Side-chain swaps in a minibinder against KorA

The target was KorA, a transcriptional regulator from Alcaligenaceae, and the sequence used may cover only one domain. Its site was a mostly nonpolar helical surface with a few charged side chains.

Target sequence: MTDQQFDLITGLLRMTSGPILTAARLVLVAGERQADAAREAGCRPNHLARAVAQINDAHDKIKQAYKIA

Starting minibinder, 79 residues: SSSSMSFEELVELVRFIVKLQIKDEKEVEEIIENFEKEAKKNGIKKGIKEFVKELQKKGGISKKTGEALEKFLEEAVSN

Backbone model:
Amino acid sequence: MTDQQFDLITGLLRMTSGPILTAARLVLVAGERQADAAREAGCRPNHLARAVAQINDAHDKIKQAYKIA
Amino acid sequence: SSSSMSFEELVELVRFIVKLQIKDEKEVEEIIENFEKEAKKNGIKKGIKEFVKELQKKGGISKKTGEALEKFLEEAVSN
């Protein structure tokens, strides 16, 4: 996932900037492990996992609609 | 490979994006109808611009997100 795609998706999901979103970018754009990203950004691993899943789900659905439709 | 999309495919992508913002299905269909009408009347590019403006107003996405969305949709239809 690119930084531009991350910004678009998180903007469409209206996710608030903060430790969770910082960690999610480290995982999804920079390729860090969730545990490491959560520690670096200072957020709970459970909250990061939920955010990553939500962002990935929206990304996959946008890609499916683009390719399928 | 080429990634150009048909108008039908674009409408389904637009529907998907609107549903991320707006839960009222009646309002969702109104926004989609407005997009279809504008795109058919004044061209797909103009339709995208008006759709993004409406989504900023009704959906509450930021101006920055709207600009990113407009660029994404224009690229999707232009290759």

All structures and outcomes here came from computational prediction, not measurement, and real binding may differ.

At the start, binder helix 4 laid T65 against target G11 and L12, L69 against L8, F72 against L8 and I62, and A76 against Y66. From binder helix 1, F16 rested on target K61 and I62, and Q21 hydrogen-bonded to the backbone of target L12. Binder M5 touched target Y66, and the backbone of binder G59 hydrogen-bonded to target R14. Each variant was made from the best design so far and compared with it.

1. E9->L, in binder helix 1, was predicted to be deleterious. The glutamate had no lasting contact with KorA, and the leucine variant could not be placed on the target with confidence, so contacts did not explain the result. E9 stayed.

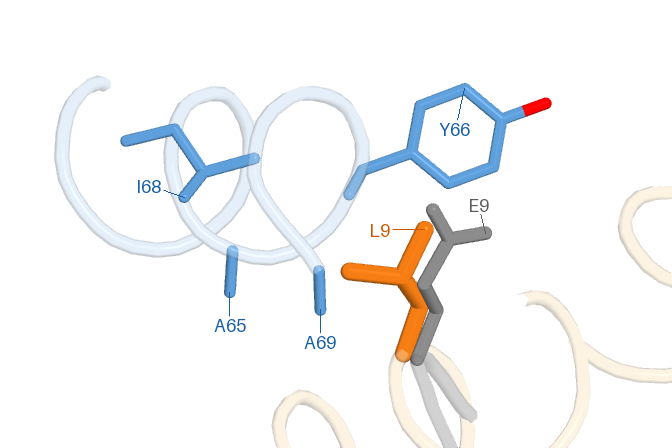
E9->L laid onto the earlier design's pose, with the old side chain gray, the new one orange, and target A65, Y66, I68 and A69 blue. Throughout, dashed lines are the polar contacts of just the one model drawn; the text goes by what most predictions agree on, which may be fewer bonds.

2. S3->N, in the binder's opening loop, was predicted to be neutral. Neither small polar side chain engaged the target. Nearby binder M5 picked up a contact with target A65, to no evident advantage, and the swap was dropped.

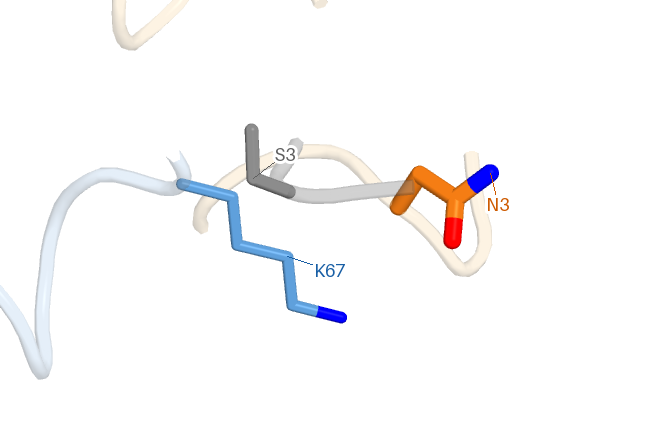
S3->N with target K67, the old binder laid onto the new pose.

3. With F16->V in helix 1, the binder was predicted to bind far more tightly. Valine kept the ring's contacts with target K61 and I62 and added A65. Further along the helix, binder I17 now met target L12, and binder L20 met target L12 and A58. The bulky ring may have propped the helix away from KorA, whereas a compact nonpolar side chain let its neighbours settle in. This became the best design so far.

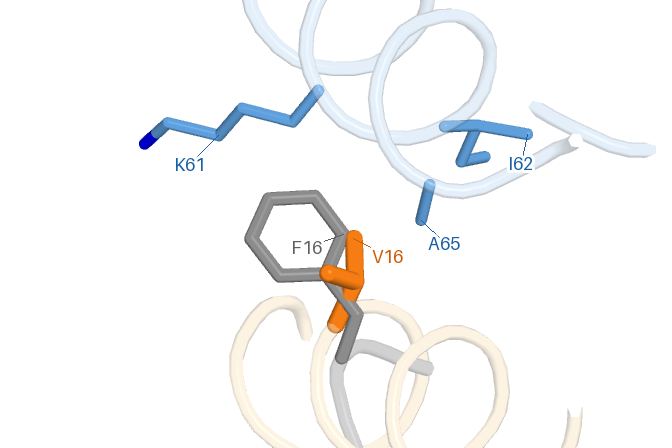
F16->V with target K61, I62 and A65.

4. F72->Y, in binder helix 4, was predicted to weaken binding. Tyrosine still lay against target L8 and I62 and also reached Y66. The extra contact perhaps failed to repay the cost of bringing a hydroxyl into nonpolar surroundings. F72 was retained.

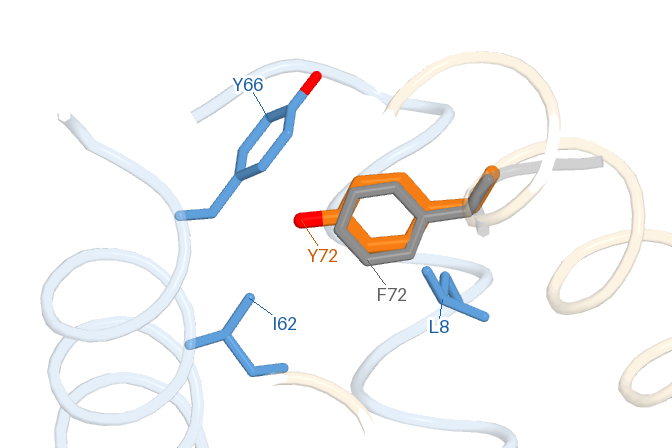
F72->Y with target L8, I62 and Y66.

5. N34->D made no appreciable difference to predicted binding. This position in binder helix 2 lay off the interface, so the new negative charge had no target partner. The swap was not kept.

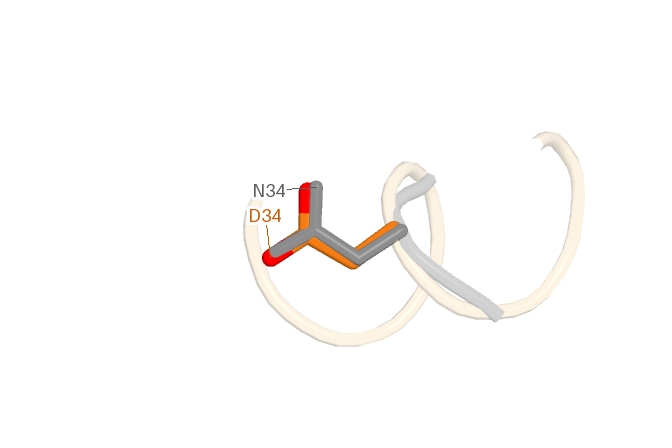
N34->D, with no target residue close enough to draw.

6. The prediction for G60->E, in the loop after binder helix 3, was neutral. Glycine had only grazed target R14, while glutamate formed a salt bridge with it. However, binder Q21 lost its backbone hydrogen bond to that arginine, and binder L20 left target L12. These losses may have cancelled the gain, and G60 stayed.

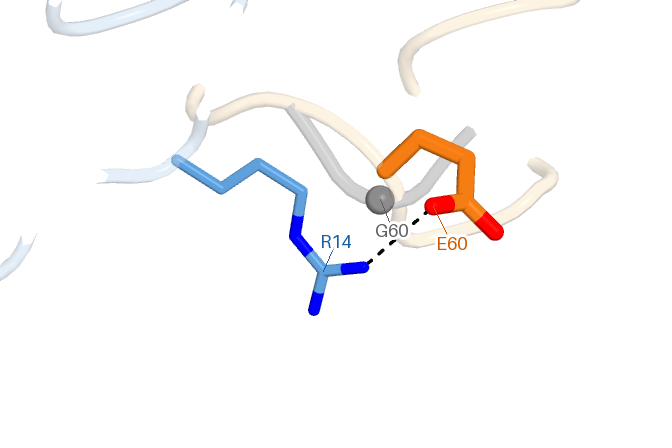
G60->E with target R14.

7. E67->K, in binder helix 4, was predicted to leave binding about the same. Neither side chain held a target contact, which probably explained why reversing the charge mattered so little. Elsewhere, binder E9 came to touch target I68. The swap was set aside.

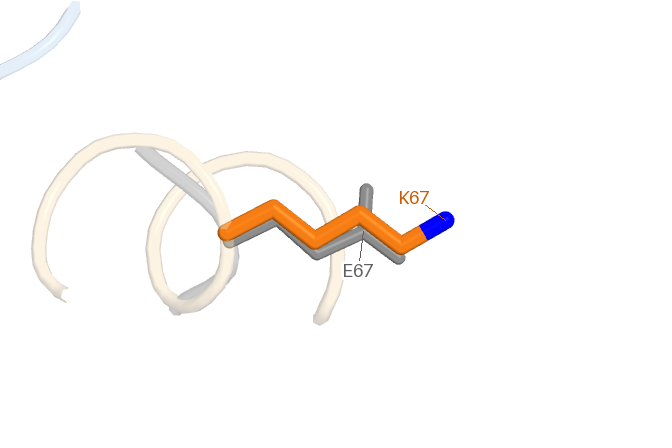
E67->K, with no target residue within drawing range.

8. T65->Q, in binder helix 4, was predicted to be strongly deleterious. Threonine had sat against target G11 and L12, and with glutamine no reliable bound arrangement emerged. A glycine lets a partner come close to the backbone, so the longer, more polar glutamine plausibly lacked room, though the uncertain structure could not confirm this. T65 remained.

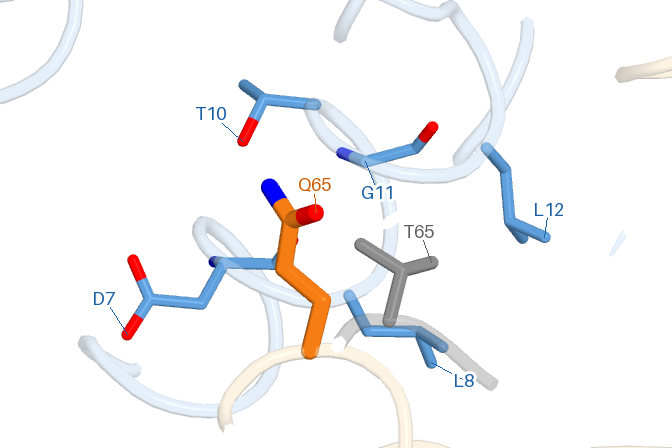
T65->Q with target D7, L8, T10, G11 and L12.

9. E30->K, a charge reversal in binder helix 2, was predicted to be neutral. The position had no stable contact with KorA before or after, and the swap was not carried forward.

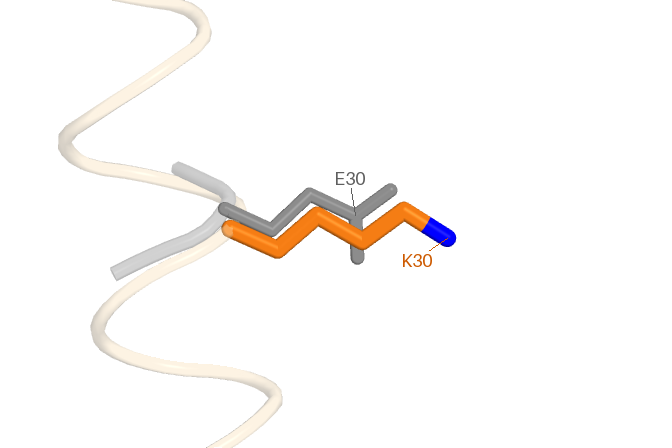
E30->K, with no target residue near enough to show.

10. The variant with L13->Y in binder helix 1 was predicted to bind far more weakly. Leucine had rested on target A65 and Y66. Tyrosine kept both and added I62, but binder L20 parted from target L12, and binder A76 from target Y66. The larger ring seemed to act as a wedge, loosening the packing of both contacting helices. Leucine was kept.

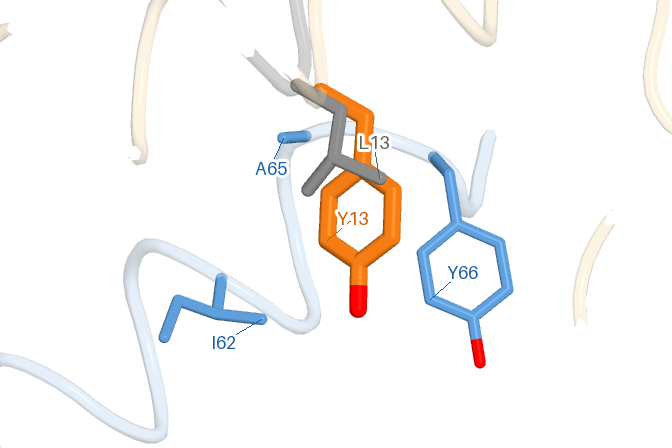
Binder L13->Y with target I62, A65 and Y66.

11. F72->A, in binder helix 4, was predicted to be deleterious. The ring had spanned target L8 and I62, whereas alanine only brushed L8 and probably left a gap between them. A new contact between binder E9 and target I68 did not compensate, and the swap was discarded.

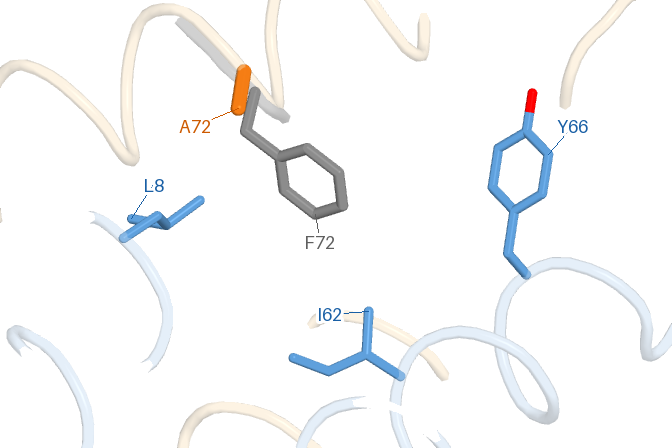
F72->A with target L8, I62 and Y66.

12. Predicted binding was about unchanged by Q21->R in binder helix 1. Glutamine had touched target L12 and made a backbone hydrogen bond to target R14. Arginine lay against both and hydrogen-bonded to the L12 backbone, but it brought its positive charge close to that of R14, and binder G59 lost its hydrogen bond there. Gains and costs apparently balanced, and Q21 stayed.

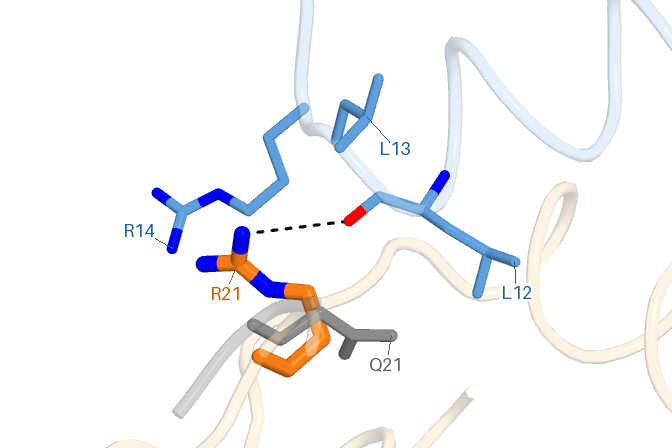
Q21->R with target L12, L13 and R14.

13. G60->W, in the loop after binder helix 3, was predicted to be neutral. Despite its size, tryptophan only skimmed target R14, as glycine had. Binder Q21 shifted from target L12 onto target L13 and R14, hydrogen-bonding to the L13 backbone, while binder Q21 and G59 both lost their backbone hydrogen bonds to R14. This edge of the interface seemed able to trade contacts at little cost. The swap was not adopted.

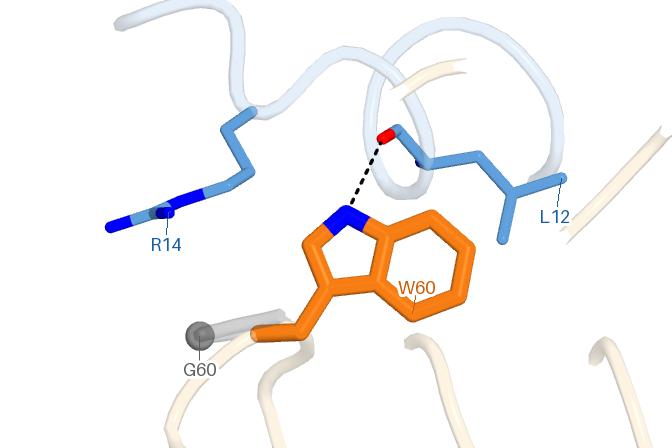
G60->W with target L12 and R14.

14. For L20->Y, in binder helix 1, the prediction was much weaker binding. Leucine had nestled among target L12, A58 and I62. Tyrosine kept A58, touched target L13 and hydrogen-bonded to target D57, but gave up L12 and I62. Binder Q21 also lost its backbone hydrogen bond to target R14. The ring was probably too large for leucine's niche, and the new polar contact a poor substitute for nonpolar packing. L20 was retained.

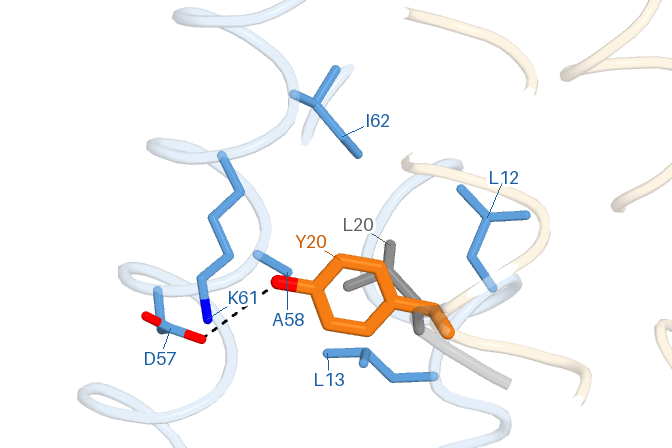
L20->Y with target L12, L13, D57, A58, K61 and I62.

15. With F72->E in helix 4, the binder was predicted to bind more weakly. Glutamate still touched target L8 and hydrogen-bonded to Y66, but no longer reached I62. Together with the tyrosine and alanine variants, this suggested that the position needed both bulk and a wholly nonpolar side chain. F72 stayed.

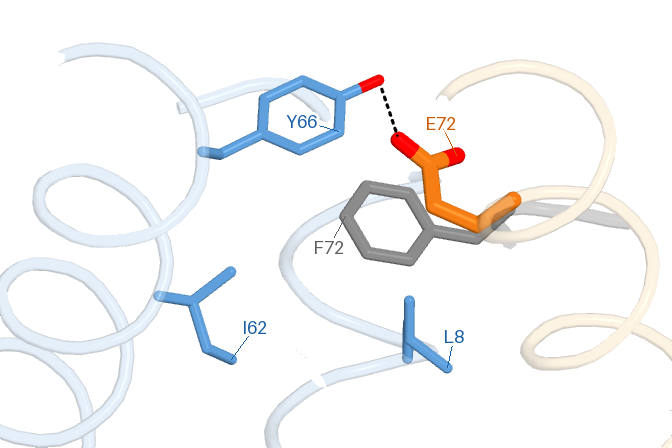
F72->E with target L8, I62 and Y66.

16. A68->M, in binder helix 4, was predicted to be beneficial. Alanine had scarcely reached target L8, while methionine lay against both D7 and L8. Its long, flexible side chain likely covered surface that the methyl group had left open. The swap joined V16 in the best design so far.

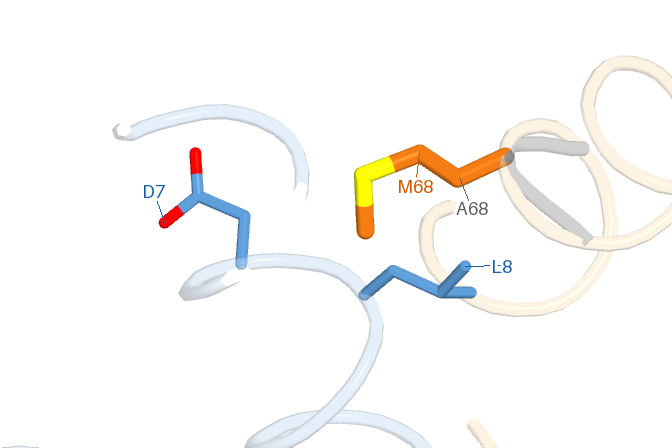
A68->M with target D7 and L8.

17. E33->D, in binder helix 2, was predicted to be neutral. Neither acid engaged KorA. Elsewhere, binder E9 gained packing and a salt bridge with target K67, without a clear predicted benefit, and the swap was left out.

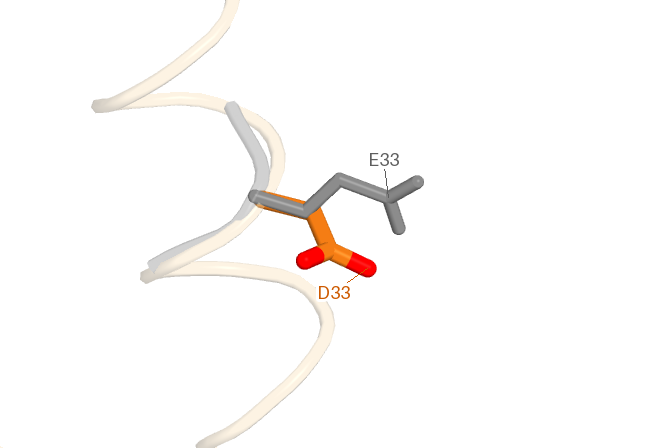
E33->D, with no target residue close enough to draw.

The best design overall was variant 16, carrying F16->V and A68->M. It was predicted to bind far more tightly than the starting design, and its interface was modelled with confidence.

Final sequence: SSSSMSFEELVELVRVIVKLQIKDEKEVEEIIENFEKEAKKNGIKKGIKEFVKELQKKGGISKKTGEMLEKFLEEAVSN

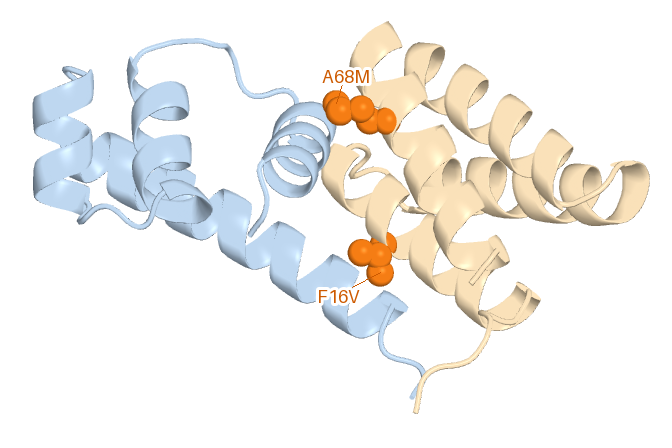
The final complex, with the target pale blue, the binder pale orange, and the changed side chains V16 and M68 as orange spheres.

The predictions favored a binder that covered KorA's nonpolar surface with closely fitted side chains from helices 1 and 4. On helix 1, that meant a compact V16 against target K61, I62 and A65, flanked by binder L13 on target A65 and binder L20 among target L12, A58 and I62. On helix 4, it meant a short T65 over target G11 and L12, a long, flexible M68 on target D7 and L8, and a large, nonpolar F72 across target L8 and I62. Binder M5, I17, G59, L69 and A76 also made contacts but were never varied, and binder E9 was preferred to leucine for unclear reasons.

The swaps to avoid, by these predictions, were aromatic rings at binder positions 13, 16 and 20, a longer polar side chain at 65, and a small, hydroxyl-bearing or acidic one at 72. New polar contacts around target R14 and swaps away from the interface brought no predicted gain. KorA appeared instead to reward nonpolar side chains sized to the space available.